User: How does this minibinder sit on its target, a Haemophilus pseudouridine synthase?

Target: MKKSLTLAVLSLCAASSVFAASDVPQEPQPTLYLSTYDMSGKTPTDLGKKDISRSAKAHQLCWVANGNFAKQITVTEVFKSPEKTTFAVSENPNAVKVSEDKKTHTITTTRDALNQGKTVVNCWKFDEKDPRGQYTIQVQVGEIVYDPLTFNVVK

Starting design: SPLTPEEILAEFEKAVDEAAEGEEPYERLDEAIEAFEEAMEGVDPAFVPQLVIKGQILYDNARARLLQ

Computed backbone of the complex, before any changes:
């Protein structure tokens, strides 16, 4: 093998090296898309907004994570609400951890990544028991922690 | 002609519902997912998020029936 002092690549197979310069920009963080969808049609319709009605029964707030994920992946969702509230996962009530003031809910589930491991999604419905106002959601998919996003629960 | 997003979802719903009620439900659910993913390869990429969102809901509902 010829040794090189000028180029380092991640070399796992056979042994020599050159590095990219320290000024190489950080790879962009994967984006998380949050929007309200209307589920009443044969396919969901993206309403393109972060307001979710608690009275429109066909509306769901959904996030979409694109990337390259393991086929089964741990998802953590941290909600912060403007008032005391509840979040429920009907198939697994123990998935929800609640803060003492009942304004922070941490939901941890295992989900399948669809689209050949490239896409992870989740959706939530709101109803009249949910306080109106500004909420935050912070999502973690596997090792990736996305920036918190805001949304509003409205009439 | 290639399947529409609506046809892809209808076929997937049938496949996961049948898998959940039959023998070897987890193997058959995996097969349903593979077929769904293959069908999505022929779809305009702009429809993929909506397909995945609805597909996930259909899959989750089918799996929930297995845990009863």
């Amino acid at each position: 093998m010829k040794k090189s002092l000028t180029l380092a690549v991640l070399s796992l197979c056979a042994a020599s090296s050159v590095f990219a310069a320290s000024d190489v920009p950080q790879e962009p963080q994967p984006t998380l898309y949050l929007s309200t969808y209307d589920m009443s049609g044969k396919t969901p319709t993206d309403l393109g907004k972060k307001d979710i009605s608690r009275s429109a029964k066909a509306h769901q707030l959904c996030w979409v994570a694109n990337g390259n994920f393991a086929k089964q992946i741990t998802v953590t969702e941290v909600f912060k609400s403007p008032e005391k509230t509840t979040f429920a996962v009907s198939e697994n009530p123990n998935a929800v951890k609640v803060s003492e003031d009942k304004k922070t809910h941490t939901i941890t589930t295992t989900r399948d990544a669809l689209n050949q491991g490239k896409t992870v999604v989740n959706c939530w419905k709101f109803d009249e028991k949910d306080p109106r106002g500004q909420y935050t959601i912070q999502v973690q998919v596997g090792e990736i922690v996305y920036d918190p996003l805001t949304f509003n629960v409205v009439k | 002609s290639p399947l529409t997003p609506e046809e892809i979802l209808a076929e997937f719903e049938k496949a996961v519902d049948e898998a959940a009620e039959g023998e070897e439900p987890y193997e058959r659910l995996d097969e349903a997912i593979e077929a769904f993913e293959e069908a999505m390869e022929g779809v305009d990429p702009a429809f993929v998020p909506q397909l995945v969102i609805k597909g996930q809901i259909l899959y989750d509902n089918a799996r929930a029936r297995l845990l009863q």

Model: The structures are computed, and every verdict rests on predictions of the interface rather than measured affinities. The binder's third helix sets Val52 against target Leu114, Thr119 and Val121, and Ile53 against target Tyr37, Met39, Cys62, Val64 and Val121. On helix 2, Glu37 hydrogen-bonds to the backbone of target loop residues Asn115 and Gln116. Helix 1 rests on target Lys42 and Thr43.

User: Does mutating binder Gln56 to His strengthen its hold?

Model: No, predicted binding gets weaker. This helix 3 glutamine touches target Arg111, Leu114 and Val121. Histidine adds hydrogen bonds to target Asn122 and the Val121 backbone but leaves Arg111 and Leu114, and contacts fade on the other helices. The new bonds apparently do not compensate.

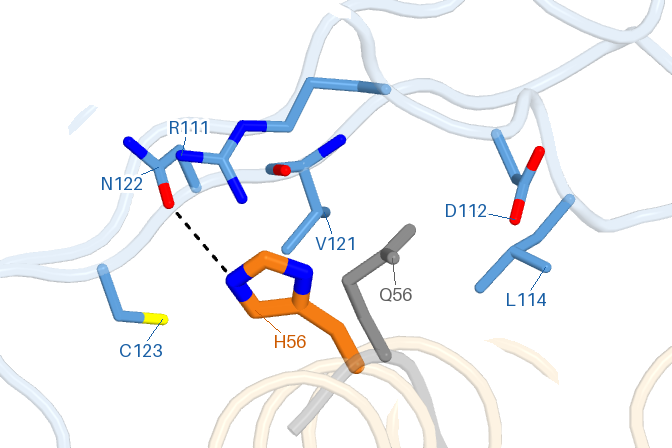
Gln56 to His near target Arg111, Val121 and Asn122, with the old side chain gray, the new one orange and target residues blue. Here and below, any dashes link polar atoms that lie close in one sampled model; a bond that most other predictions lack is treated as absent in the text.

User: I need a binder at least as good as the parent. Does Ile33 to Met, Met40 to Gly and Val48 to Ala clear that bar?

Model: No, it is predicted to fall far short. Met33 still meets target Leu114, but positions 40 and 48 no longer reach target Asn115, and binder Glu37 loses its backbone hydrogen bonds. Glycine may loosen helix 2, though its effect is not isolated.

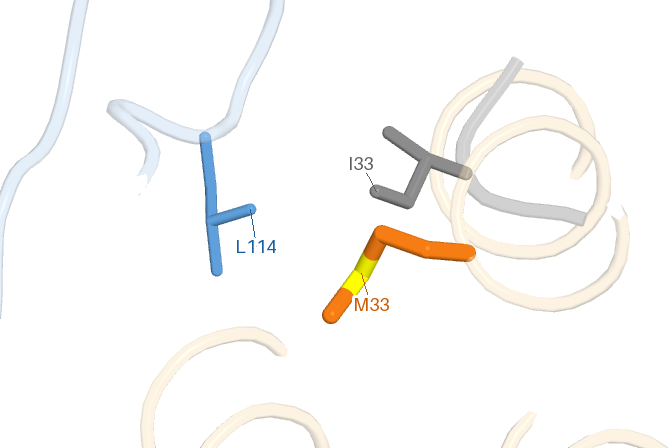
Ile33 to Met beside target Leu114.

User: Is Glu6 to Thr, Glu37 to Arg and Asp60 to Asn an improvement?

Model: No, a large predicted regression, with no reliable placement on the target. In the parent, Glu6 touches target Lys42, Glu37 holds the loop backbone and Asp60 pairs with target Arg111. Arginine cannot accept hydrogen bonds as glutamate does, which may contribute.

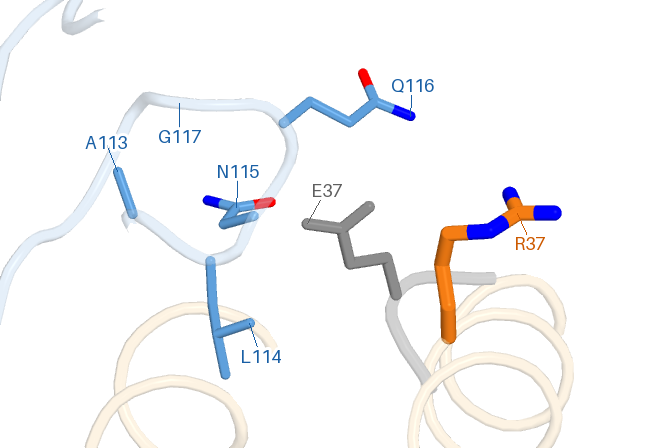
Glu37 to Arg near target Asn115 and Gln116.

User: Does Ile53 to Val strengthen binding?

Model: No, modelled binding weakens. Valine keeps target Tyr37 and Cys62 but loses Met39, Val64 and Val121. One carbon shorter, it probably underfills this hydrophobic patch.

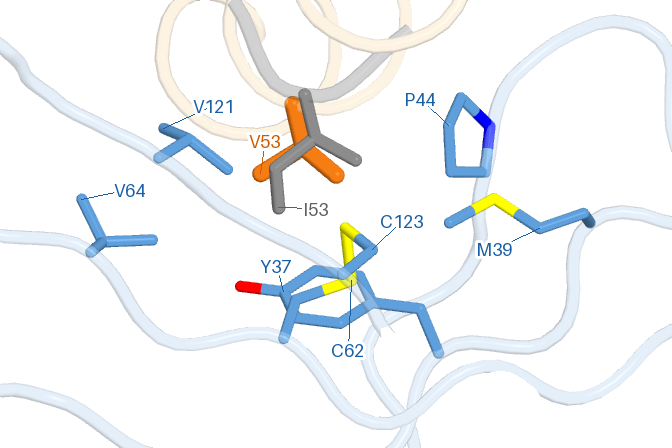
Ile53 to Val among target Tyr37, Met39, Cys62, Val64 and Val121.

User: Is Leu9 to Val, Asp30 to Asn and Asp60 to Gly at least as good as the parent?

Model: Yes, a predicted match, though it is not carried forward. Val9 touches target Lys42 as well as Thr43. The salt bridges from binder Asp30 to target Lys71 and binder Asp60 to target Arg111 vanish. They may be dispensable, or offset by a new hydrogen bond from binder Gln56 to the target's Asp112 backbone.

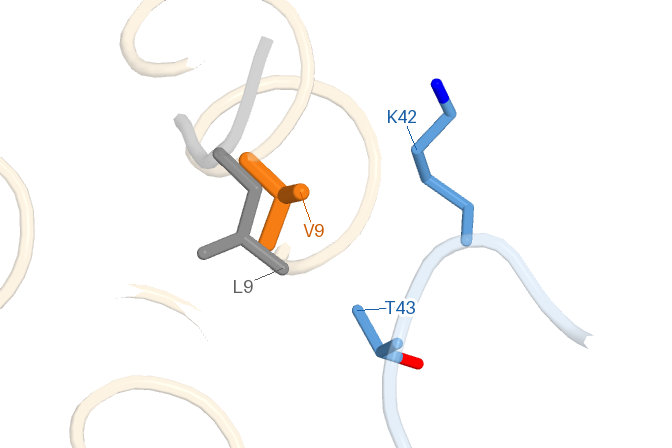
Leu9 to Val beside target Lys42 and Thr43.

User: Does Glu37 to Ile, Gln56 to Glu and Arg63 to Lys improve binding?

Model: No, the prediction is far worse and settles on no trustworthy pose. Isoleucine's side chain cannot make Glu37's hydrogen bonds, a plausible cause, although the mutation of Arg63, which pairs with target Asp112, or of Gln56 could also matter.

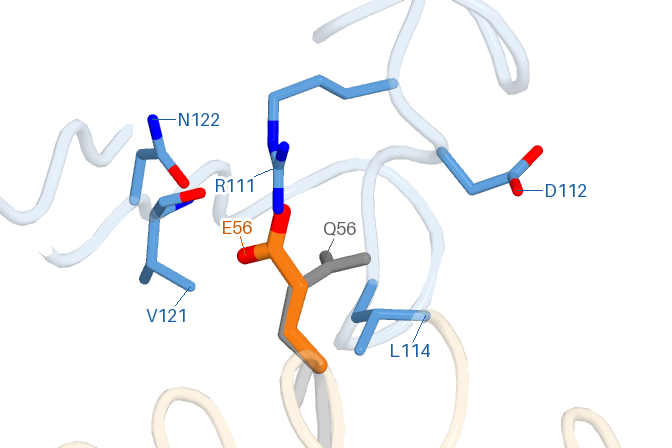
Gln56 to Glu, laid onto the parent's pose, near target Arg111 and Asp112.

User: Does Gln56 to Glu alone tighten the hold?

Model: No, predicted binding stays roughly where it was, and the parent stands. Glutamate keeps target Leu114 and Val121 and forms a salt bridge with Arg111, but lies near the target's negative Asp112. Attraction and repulsion may cancel. By itself, this mutation does not explain the previous collapse.

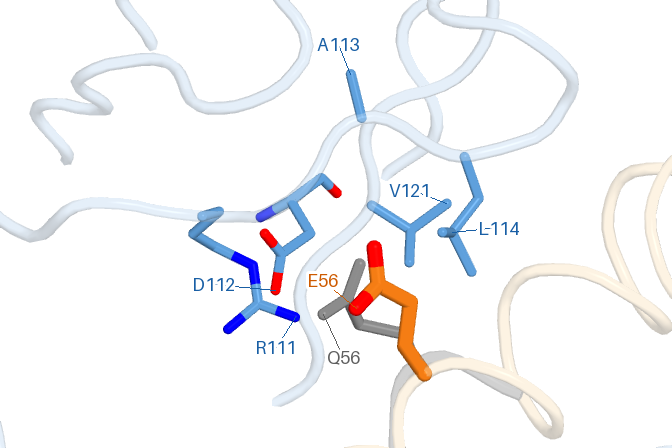
Gln56 to Glu near target Arg111, Asp112, Leu114 and Val121.

User: Does Glu37 to Asp meet the parent's standard?

Model: Yes, it is predicted to surpass it, and becomes the new parent. Aspartate makes the same contacts and backbone hydrogen bonds with target Asn115 and Gln116, so contacts do not explain the gain. Perhaps the shorter side chain gives up less freedom on binding.

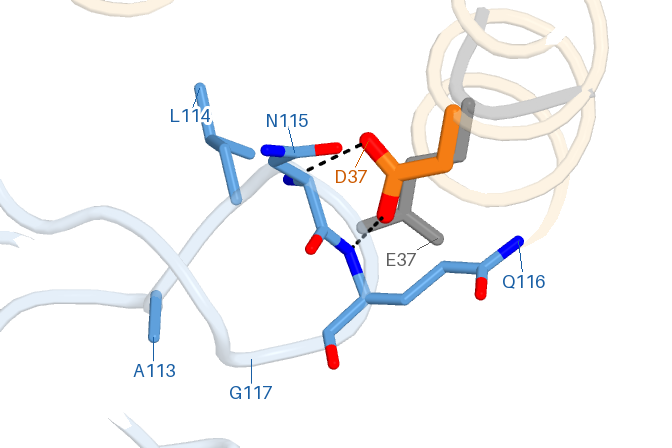
Glu37 to Asp beside target Asn115 and Gln116.

User: Is adding Ala10 to Glu, Val16 to Leu and Pro49 to Ile an improvement?

Model: No, computed binding is neither better nor worse, so the parent stays. None of the original residues steadily touches the target. Glu10 now pairs with target Lys42 and Ile49 reaches target Val64, while Leu16 makes no lasting contact and binder Leu9 loses target Thr43. Added contacts need not improve a design.

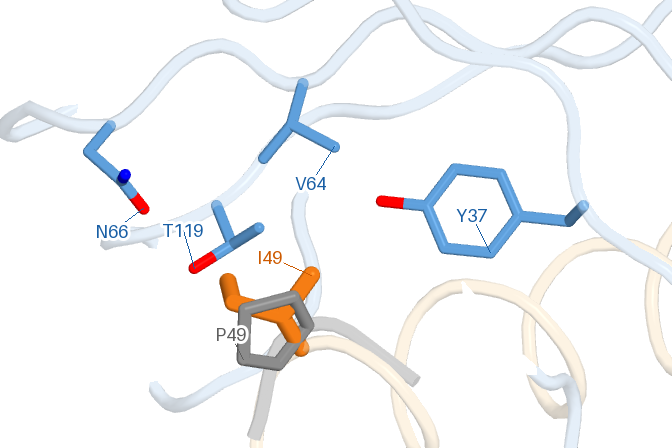
Pro49 to Ile near target Tyr37, Val64 and Thr119.

User: Does Pro5 to Lys, Met40 to Asn and Leu67 to His strengthen binding?

Model: No, binding is expected to weaken. Position 5 only grazes target Thr43 either way. Position 40 loses target Asn115, position 67 loses target Glu91, and binder Val52 and Ile53 slip from target Val121 and Met39 respectively. The thinner packing may be responsible.

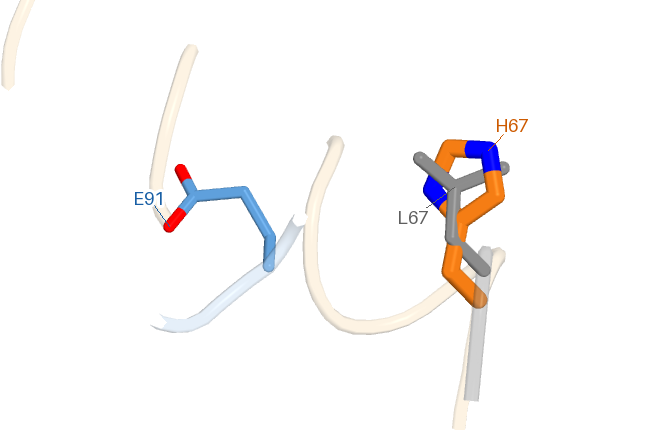
Leu67 to His near target Glu91.

User: Does Ile33 to Leu, Gln50 to Ala and Val52 to Ile at least equal the parent?

Model: Yes, it surpasses it in the predictions and becomes the parent, retaining Asp37. Leu33 adds target Asp112 to the Leu114 contact, Ala50 still meets target Pro44, and Ile52 keeps target Leu114, Thr119 and Val121. Isoleucine's extra carbon may fill that surface better, but the mutations share the credit.

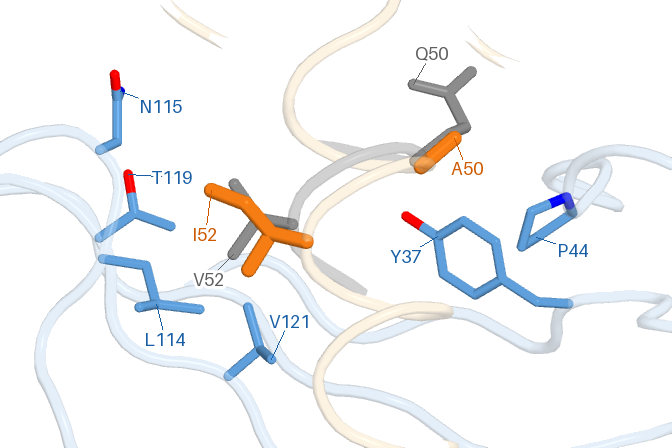
Val52 to Ile and Gln50 to Ala with target Pro44, Leu114, Thr119 and Val121.

User: Does Glu6 to Thr, Leu33 to Tyr and Ile52 to Asn improve on that?

Model: No, it regresses sharply in the model, which finds no dependable pose. The parent's Leu33 and Ile52 both lie against target Leu114, where a bulky ring and a polar amide probably fit poorly. Replacing binder Glu6, which touches target Lys42 and Thr43, may also hurt.

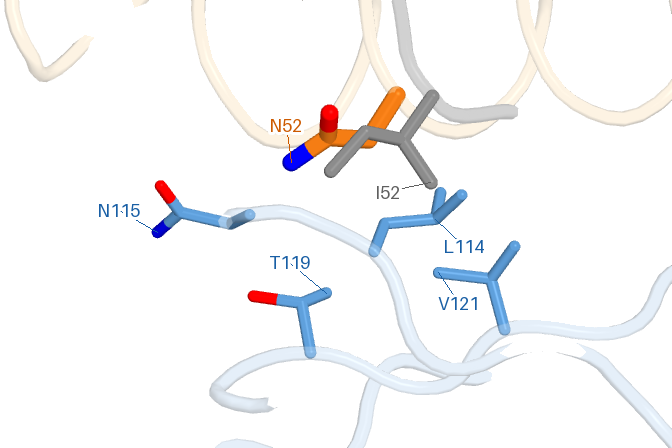
Ile52 to Asn near target Leu114, Thr119 and Val121.

User: Does Gln56 to Glu, Ile57 to Leu and Ala64 to Glu give a firmer hold?

Model: No, predicted binding is much weaker, and the binder sits differently. In the parent, Gln56 touches target Val121, Ile57 meets target Met39, Gln60 and Cys123, and Ala64 lies against target Ser90 and Glu91. All these contacts go. Since Glu56 is tolerated in the starting design, suspicion falls on leucine's different shape or on repulsion between binder Glu64 and target Glu91.

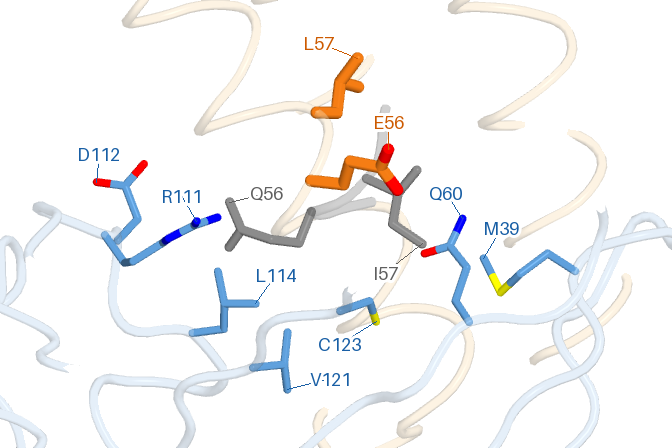
Gln56 to Glu and Ile57 to Leu near target Met39, Gln60, Val121 and Cys123.

User: Does Leu33 to Asn, Ile52 to Lys and Lys54 to His clear the parent's bar?

Model: No, it falls far below in the predictions, and its placement is uncertain. Burying lysine's charge against target Leu114 and Val121 would probably be costly. Asn33 also removes hydrophobic surface, and His54 replaces a residue resting on target Pro44, so blame cannot be assigned.

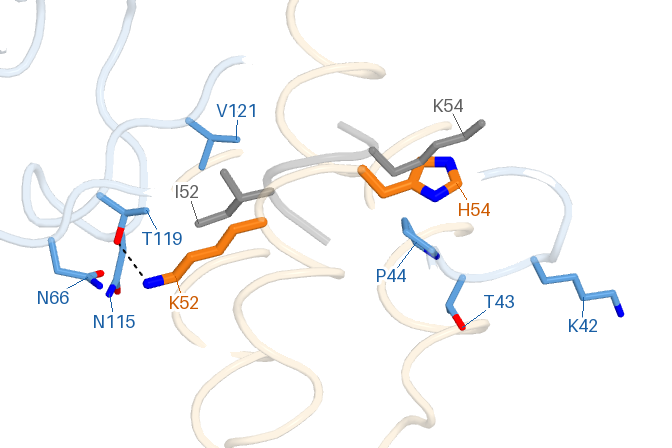
Ile52 to Lys and Lys54 to His near target Pro44, Thr119 and Val121.

User: Is Glu6 to Asp an improvement?

Model: No, a large computed regression. Glutamate lies against target Lys42 and Thr43, whereas aspartate only brushes Thr43, and the binder shifts pose. The charge is unchanged, suggesting that helix 1 needs the longer reach here.

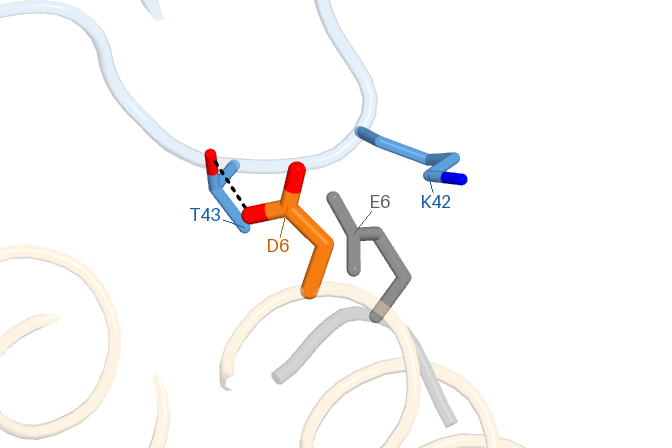
Glu6 to Asp beside target Lys42 and Thr43.

User: Does Lys54 to Met strengthen the hold?

Model: No, predicted binding gets weaker. Methionine keeps target Pro44 and adds target Met39, so the contacts do not account for the loss. Lysine's charge may help in ways they do not reveal.

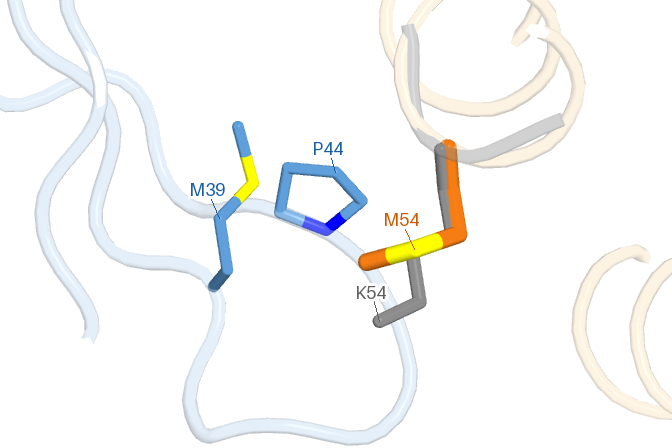
Lys54 to Met beside target Met39 and Pro44.

User: Which design comes out best?

Model: The one carrying Ile33 to Leu, Glu37 to Asp, Gln50 to Ala and Val52 to Ile. It is predicted to be far better than the start, with a confidently modelled interface.

Final design: SPLTPEEILAEFEKAVDEAAEGEEPYERLDEALEAFDEAMEGVDPAFVPALIIKGQILYDNARARLLQ

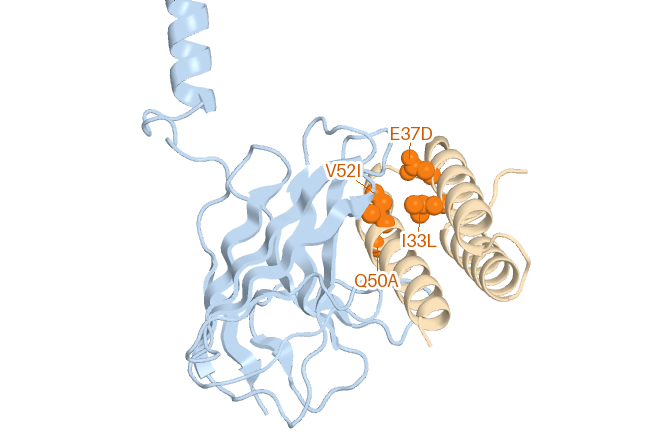
The final complex, with the target pale blue, the binder pale orange and side chains that differ from the start as orange spheres.

User: What does this target want from a binder?

Model: The predictions favor aliphatic side chains on the target's hydrophobic surface: binder Leu33 and Ile52 around target Leu114, and binder Ile53 and Ile57 around target Met39 and Cys123. At 53, isoleucine beats valine, while evidence for the others comes from combined mutations. They also favor a short hydrogen-bond acceptor, binder Asp37, against the backbone of target Asn115 and Gln116, and keeping binder Glu6 and Lys54 along the target loop from Lys42 to Pro44. Binder position 50 accommodates alanine, and 56 prefers glutamine to histidine.

They disfavor variants with polar or charged residues at binder position 52, arginine or isoleucine at 37, or glycine or asparagine at 40, though each comes with other mutations. Variants that gain or lose salt bridges can come out level, so side-chain fit appears a better guide than extra charge pairs.